Designing a nanobody against an M67 family metallopeptidase

A helical surface that mixes aliphatic and acidic side chains asks two things of a binder. The hydrocarbon must be covered closely enough to exclude water, while the neighboring carboxylates must stay solvated or meet a positive charge. The site considered here, on an M67 family metallopeptidase from a Chloroflexota bacterium, poses both problems at once.

The target sequence is: MLRVSLATGRMSGSSIESDRLAPAPGTEDAYYPGNAGQPHPGPTRVALPAAIRDAIVAHAHAEAPNEACGLIVGDRSAADGGKALRWVPLRNALASPYRYEIAPDDLLRVTIETDDADEVFWGIVHSHVASPARPSPTDLRQAHYPDALYVLVSLAPSEADPTTEAESLRAWRIVDGGVHEVDLVIDG

The starting binder is a nanobody (VHH) with the sequence: QVQLVQSGGGLVQAGGSLRLSCAASVRIDSIDIMGWYRQAPGKQRELVADILSNGDTKYADSGKGRFTISRDNAKNTVYLQMNRLKPEDTAVYYCHAFMISGLQGLAWGQGTQVTVSS

Structure prediction before any mutation:
């Protein structure tokens, strides 16, 4: 079921289409009409340990053709400049190539574990099997964690780095209807 | 904001039974998970039982076959029936309500002491 892709009209709105320029290659944040008048909520750049990036990619491939999901746990929120500490792969309760839902019992368990450790959700991760690593309309409707990064990996071959073949991995802040890309700097 | 009020704990001899109750301030058919964790002195809190909005249940091994979680939507209440209690079941039992909408969606009850004497 792909209601989200059919609903992309919310993101493109008829009054915005005539004034919108196609993004240049490598500048892919220009097409979110909810950003009008919103400053970037910051930070604009965050570090992600290479081991966590690799684990995310491995999990995404292991779950294909279904969308994969999981959490990155940090010492403070990404909004507050916290550090990514560890990767938590989780089960997609929908078992779907088009949508994901972190299984509610798994989310509860990880919520309690991170609270007991005095940690927070730093990143909320899922994969796109055949589309770019940017939020879909469904992703926006389901974005309930404004202080976290939404991190997407694309398994689409057309999105991979043409030289290294590395999967596209991009991060976003979704705040008050705005969608703002954050540069991921792979560390290590 | 979900408030949870617990009742039903107390002192019981080994082999006995207790039923714990947890009443919610909102309709429980809109809550994704309700259930219980427990914490014994000197130990980390641990899952006891969960019931999901679709009615599916999950039990920790320590109580499986002895404990039953159930709900009454009309009373906005979830119950934990604990049978054949053992001294190692002695703990403070905390009910919880979890809504998948975020960290602010997790609520805990005040805690109920269960003491099982040998």
């Amino acid at each position: 079921m792909l209601r989200v892709s059919l609903a992309t009209g919310r993101m493109s709105g008829s009054s915005i289409e005539s004034d919108r320029l196609a993004p240049a290659p490598g500048t892919e944040d220009a097409y979110y009409p909810g950003n009008a008048g919103q400053p970037h909520p910051g930070p604009t750049r965050v570090a992600l340990p290479a081991a966590i990036r690799d684990a995310i990619v491995a999990h995404a491939h292991a779950e294909a053709p279904n969308e994969a999901c999981g959490l990155i746990v940090g010492d403070r929120s990404a909004a507050d400049g916290g550090k990514a500490l560890r990767w938590v792969p989780l089960r997609n309760a929908l078992a779907s190539p088009y949508r994901y839902e972190i299984a509610p019992d798994d989310l509860l368990r990880v919520t309690i574990e991170t609270d007991d450790a005095d940690e927070v959700f730093w990143g909320i991760v899922h994969s796109h099997v055949a589309s770019p690593a940017r939020p879909s309309p469904t992703d926006l409707r389901q974005a309930h964690y404004p202080d976290a990064l939404y991190v997407l990996v694309s398994l689409a071959p057309s999105e991979a780095d043409p030289t290294t073949e590395a999967e596209s991995l991009r991060a976003w802040r979704i705040v008050d209807g705005g969608v703002h890309e954050v540069d991921l700097v792979i560390d290590g | 904001q979900v408030q949870l009020v617990q009742s039903g704990g107390g002192l019981v001899q080994a082999g006995g039974s207790l039923r714990l109750s947890c009443a919610a301030s909102v309709r429980i058919d809109s809550i994704d998970i309700m259930g219980w964790y427990r914490q014994a002195p000197g130990k980390q809190r641990e899952l006891v039982a969960d019931i999901l909005s679709n009615g599916d249940t999950k039990y920790a091994d320590s109580g499986k076959g002895r404990f039953t979680i159930s709900r009454d939507n009309a009373k906005n209440t979830v119950y934990l029936q604990m049978n054949r209690l053992k001294p190692e079941d002695t703990a403070v039992y905390y009910c919880h309500a979890f809504m998948i909408s975020g960290l602010q969606g997790l609520a805990w009850g005040q805690g109920t002491q269960v003491t099982v004497s040998s």

All structures and binding outcomes described here are computed predictions, not measurements. Residues are numbered sequentially along each chain, without an antibody numbering scheme.

In the starting model, binder I33 in CDR1 rests against target P104, D105 and L108. From CDR3, H96 touches target L108, F98 covers target L107, L108 and T111, and I100 meets target P104 and L107. The nanobody's framework residues Y37 and W108 lie against target I112. Salt bridges join binder R45 to target D116 and binder K58 to target D105. This design is the first lead, and every mutant is made from, and compared with, the current lead.

Mutant 1. Q104P replaces a CDR3 glutamine that has no stable contact with the target. The Q104P variant of the binder is predicted to keep about the same affinity, and the current lead stays. The new proline reaches target T8, but the binder shifts and its F98 loses touch with target T111. The gain and the loss may offset each other.

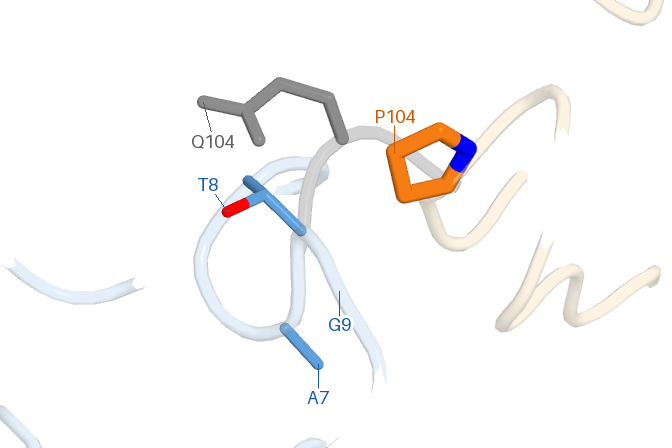
Q104P near target A7, T8 and G9, with the old binder laid onto the new pose, the old side chain in gray, the new one in orange and target residues in blue. The close-ups each come from a single predicted structure, whose polar contacts are dashed; the text counts only contacts that most of the models share.

Mutant 2. N54D/L103Q/Q104P combines the same proline with mutations in CDR2 and at the adjacent CDR3 position. None of the original residues touches the target consistently. Upon mutation, the complex is predicted to form more readily, and this design becomes the current lead. The binder again shifts and sets its proline against target T8, while its D54 and Q103 make no lasting contact. Since proline alone is neutral, the gain probably involves one or both of the other mutations, although the contacts do not show how.

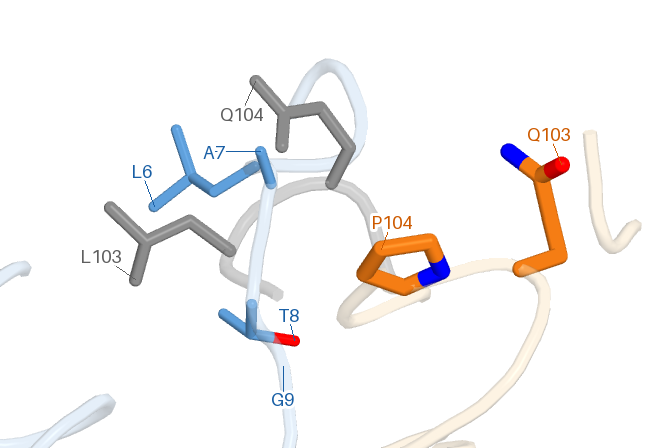
Q104P and L103Q near target L6, A7, T8 and G9, with the old binder laid onto the new pose.

Mutant 3. S30D/S101G/Q103G puts an acid in CDR1 and glycines in CDR3. Binder S101 grazes target R10, whereas S30 and Q103 have no regular partner. Predicted binding trails that of the current lead, which is retained. In the altered pose, G101 brushes target A7 and binder P104 leaves target T8. Extra glycines may make the loop costlier to order, but their effect cannot be separated from that of S30D.

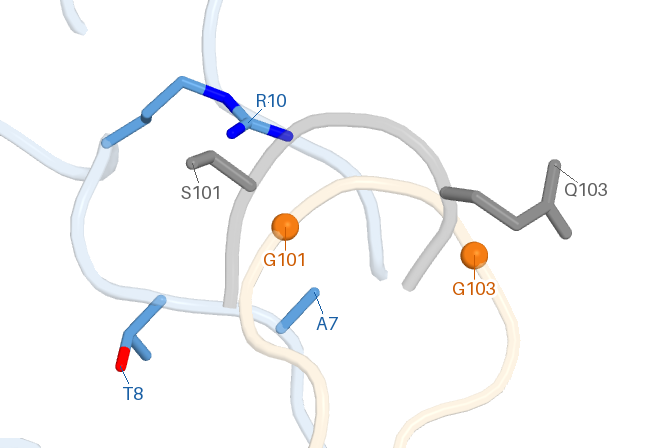
S101G and Q103G beside target A7, T8 and R10.

Mutant 4. H96M changes the histidine at the base of CDR3, which touches target L108. The H96M variant gains predicted affinity and becomes the current lead. Methionine keeps the L108 contact, and the binder resettles: its P104 moves from target T8 to H144 and Y145, and its L106 reaches target T111. A flexible, nonpolar thioether probably suits the leucine better than a polar imidazole does, and may let the rest of CDR3 lie more closely against the target.

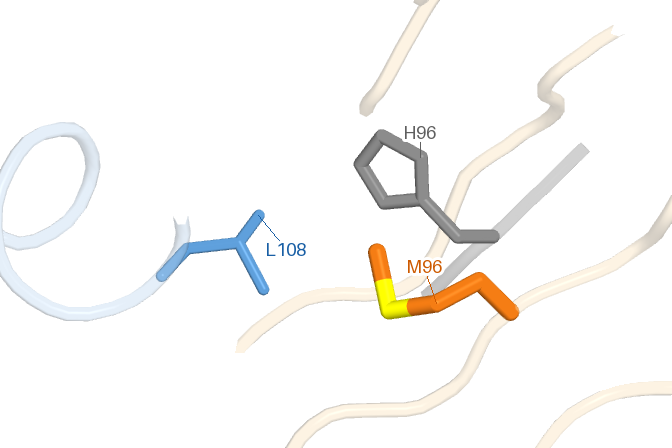
H96M beside target L108.

Mutant 5. L52F enlarges a CDR2 leucine that has no persistent target contact. Upon L52F, the complex is expected to form about as readily as before, so the mutation is not kept. The ring lies against target D105. A phenyl group offers a carboxylate little in exchange for displaced water, which may be why the added contact brings no clear benefit.

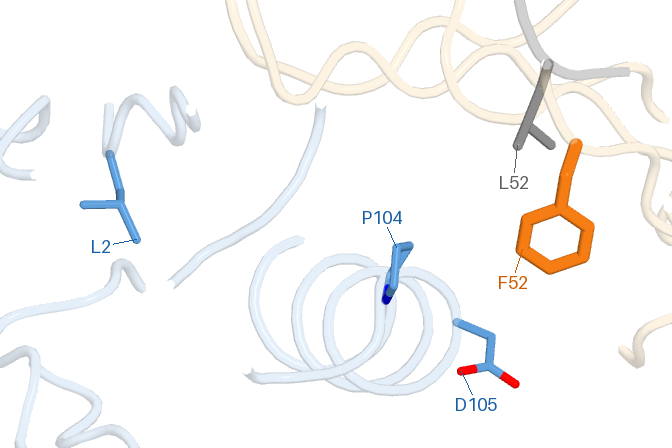
L52F with target L2, P104 and D105.

Mutant 6. I33M alters the CDR1 isoleucine that now sits against target P104 and L108. Modelled binding by the I33M variant falls short of that of the current lead, and isoleucine stays. Methionine touches the same residues, so the contacts alone do not explain the loss. The compact, β-branched isoleucine plausibly fills this space with less sacrifice of side-chain freedom.

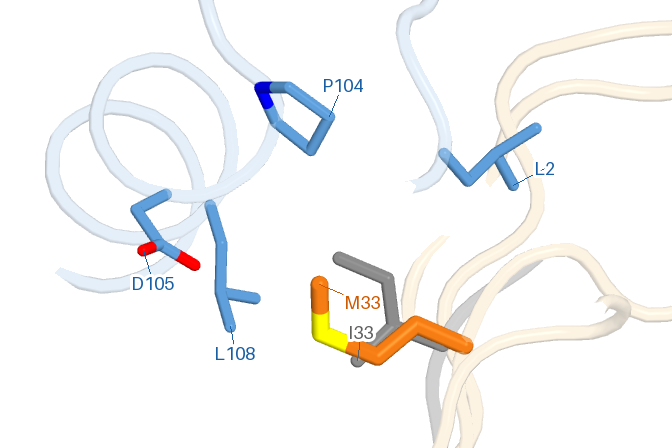
I33M among target L2, P104, D105 and L108.

Mutant 7. F98L/S101A/G102R changes CDR3, where F98 spans target L107, L108 and T111, S101 rests on target H144, and G102 just reaches that histidine. The variant roughly keeps its predicted affinity and does not replace the current lead. The pose shifts, with L98 holding only target L108, A101 skimming target T8, G9 and H144, and R102 finding no stable partner. Either the aromatic ring at position 98 is partly dispensable or the accompanying mutations compensate for it.

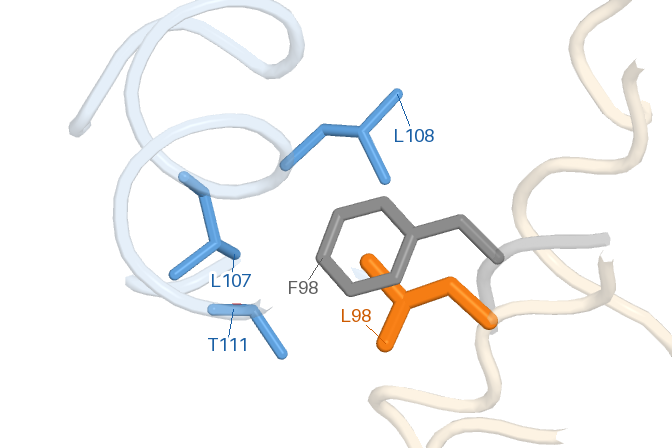
F98L facing target L107, L108 and T111.

Mutant 8. D56N/F98M/L106Y neutralizes a CDR2 aspartate that has no regular contact and alters two CDR3 residues. Binder F98 covers target L107, L108 and T111, and binder L106 lies along target T111, I112 and D115. With these mutations, the complex is predicted to form far less readily, and the current lead stands. No reliable binding geometry emerges, so new contacts cannot be assigned. Tyrosine may be too bulky for the leucine's place, but the other mutations could share responsibility.

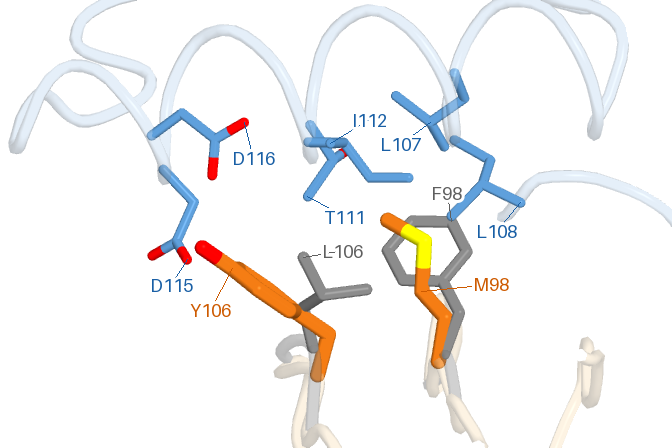
L106Y and F98M laid onto the earlier design's pose, near target L107, L108, T111, I112 and D115.

Mutant 9. I33L/D56L/G102E makes a mutation in each CDR. Binder I33 contacts target P104 and L108, D56 has no lasting partner, and G102 lightly touches target H144. Computed binding lags far behind that of the current lead, and the mutant is set aside. L33 retains target L108 but loses target P104, and neither L56 nor E102 engages the target. The result fits a preference for isoleucine's shape at position 33, although an exposed leucine or the relocated negative charge may also contribute.

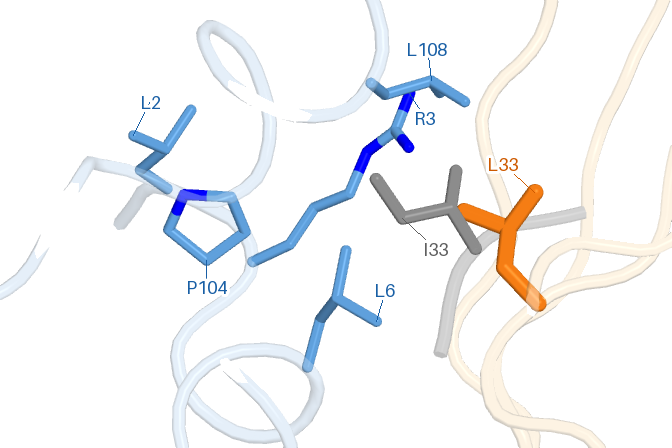
I33L near target L2, R3, L6, P104 and L108.

Mutant 10. I33H/F98I/L106Y changes binder residues along the target helix: I33 at P104 and L108, F98 at L107, L108 and T111, and L106 at T111, I112 and D115. The variant suffers a large loss of predicted affinity, leaving the current lead in place. Its position on the target is too uncertain to interpret. Changing the polarity or shape of several packing residues together probably spoils the fit, and no single mutation can be blamed.

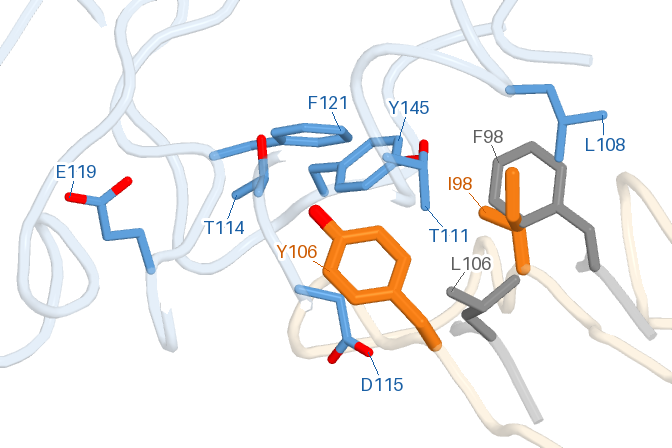
L106Y and F98I with target residues including L108, T111, D115 and Y145.

Mutant 11. I100T places a hydroxyl group at a CDR3 position that contacts target L107. Upon I100T, the modelled complex forms less readily, and the current lead is kept. Threonine gives up L107 and only brushes target V4, S5 and L6, while binder L106 loses target D115. Both isoleucine and threonine are β-branched, so the loss likely reflects reduced size and greater polarity.

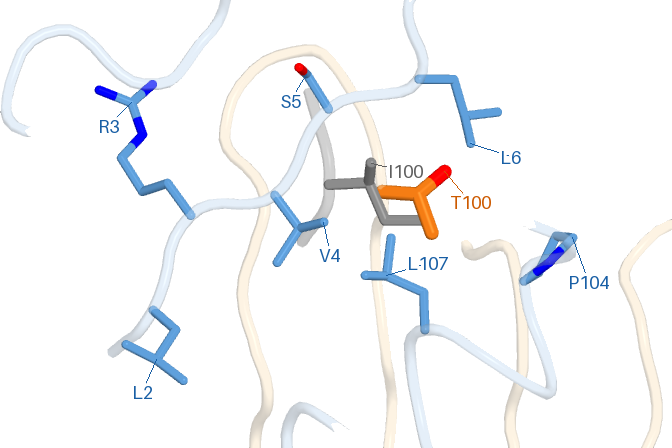
I100T near target V4, S5, L6, P104 and L107.

Mutant 12. G102N adds a side chain to the CDR3 glycine that grazes target H144. Predicted binding by the G102N variant resembles that of the current lead, which remains unchanged. Like arginine and glutamate before it, asparagine makes no stable contact here, suggesting that side chains at this position lie outside the interface.

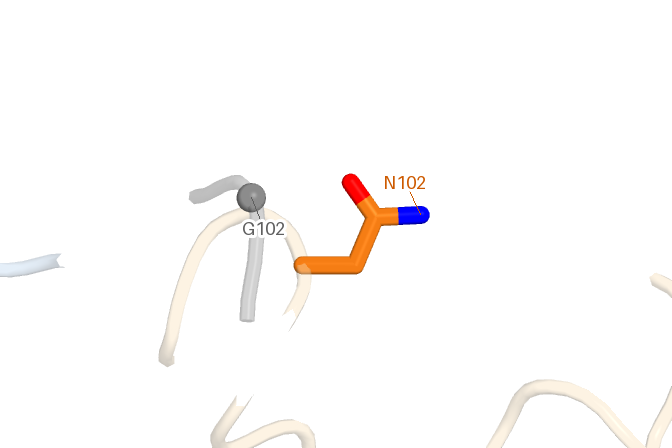
G102N, with no target residue close enough to be drawn.

Mutant 13. D29E/L52F/M99W enlarges one residue in each of CDR1, CDR2 and CDR3, none of which touches the target consistently. The variant is predicted to gain affinity and becomes the current lead. F52 again meets target D105, whereas E29 and W99 make no lasting contact. Because L52F alone is neutral, the gain appears to need at least one of its companions. An effect on loop conformation is possible, but the contacts leave the cause open.

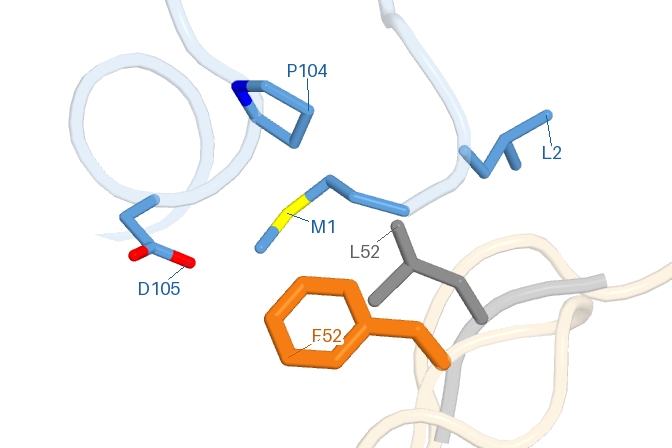
L52F beside target M1, L2, P104 and D105.

Mutant 14. F52V/D54W/L106W shrinks the CDR2 residue resting on target D105 and introduces tryptophans elsewhere. One replaces binder D54, which has no regular partner, and the other replaces CDR3 L106, now against target I112 and D115. After these mutations, the complex is expected to form much less readily, and the current lead stays. No dependable pose is found. As in mutants 8 and 10, a large aromatic residue at position 106 is a plausible cause, though it is not tested alone.

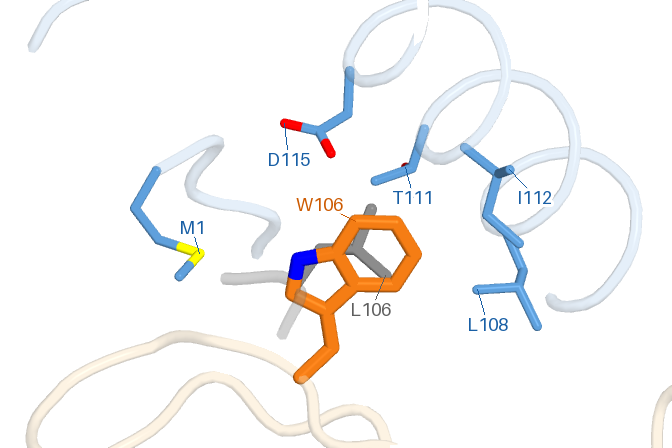
L106W with target M1, L108, T111, I112 and D115.

Mutant 15. D56V/I100V/L106F replaces the unengaged CDR2 aspartate and two CDR3 residues. Binder I100 now contacts target V4, L107 and H144, and binder L106 contacts target I112 and D115. Predicted binding is weaker than that of the current lead, so the mutations are dropped. The binder shifts, placing V100 against target G9 and H144 and F106 against target T111 and D115. These positions thus give up the aliphatic partners V4, L107 and I112, a likely source of the loss, although the share of each mutation is unknown.

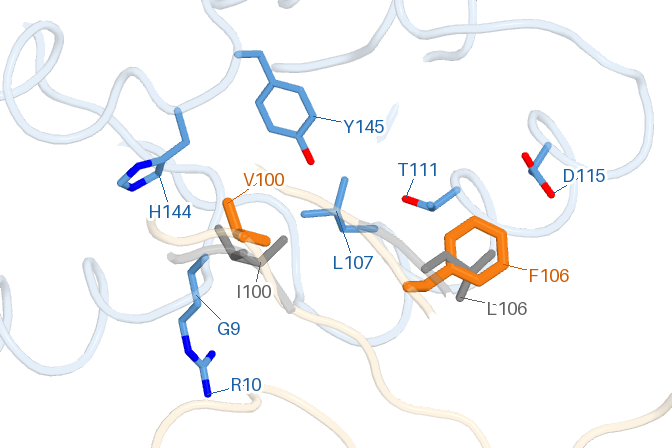
I100V and L106F near target G9, L107, T111, D115 and H144.

The best design overall is mutant 13, which is predicted to bind far better than the starting nanobody. It carries D29E/L52F/N54D/H96M/M99W/L103Q/Q104P.

Its sequence is: QVQLVQSGGGLVQAGGSLRLSCAASVRIESIDIMGWYRQAPGKQRELVADIFSDGDTKYADSGKGRFTISRDNAKNTVYLQMNRLKPEDTAVYYCMAFWISGQPGLAWGQGTQVTVSS

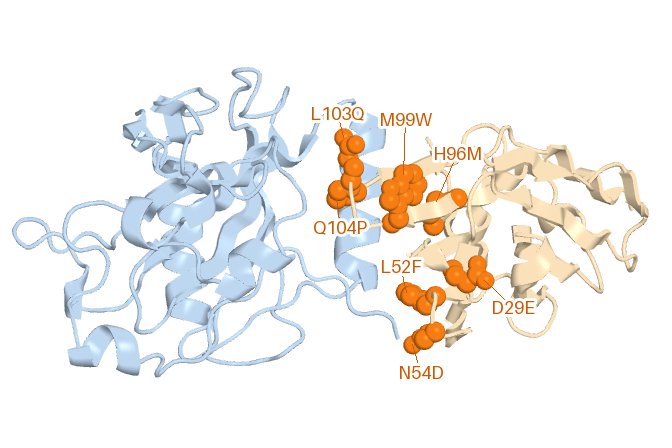
The final complex, with the target in pale blue, the binder in pale orange and side chains that differ from the start as orange spheres.

For this target, the predictions favor closely fitted nonpolar side chains along the helix, with basic residues at its acidic ends. On the binder, this means isoleucine at 33 for target P104 and L108, methionine rather than histidine at 96 for target L108, and isoleucine at 100 for target V4, L107 and H144. Single mutations support each of these choices. Binder F98 covers target L107, L108 and T111, though leucine is tolerated in one combination, and binder L106 meets target I112 and D115.

At the edges, binder P104 rests on target H144 and Y145, F52 on target D105, and S53 on target L2. The binder's aromatic Y37 and W108 cover target I112, while its R45 and K58 pair with target D116 and D105; these roles are modelled but untested by mutation. The predictions argue against reshaping position 33 or making position 100 smaller or more polar. On the less direct evidence of combined mutations, they also disfavor extra glycines in CDR3 and aromatic side chains at position 106.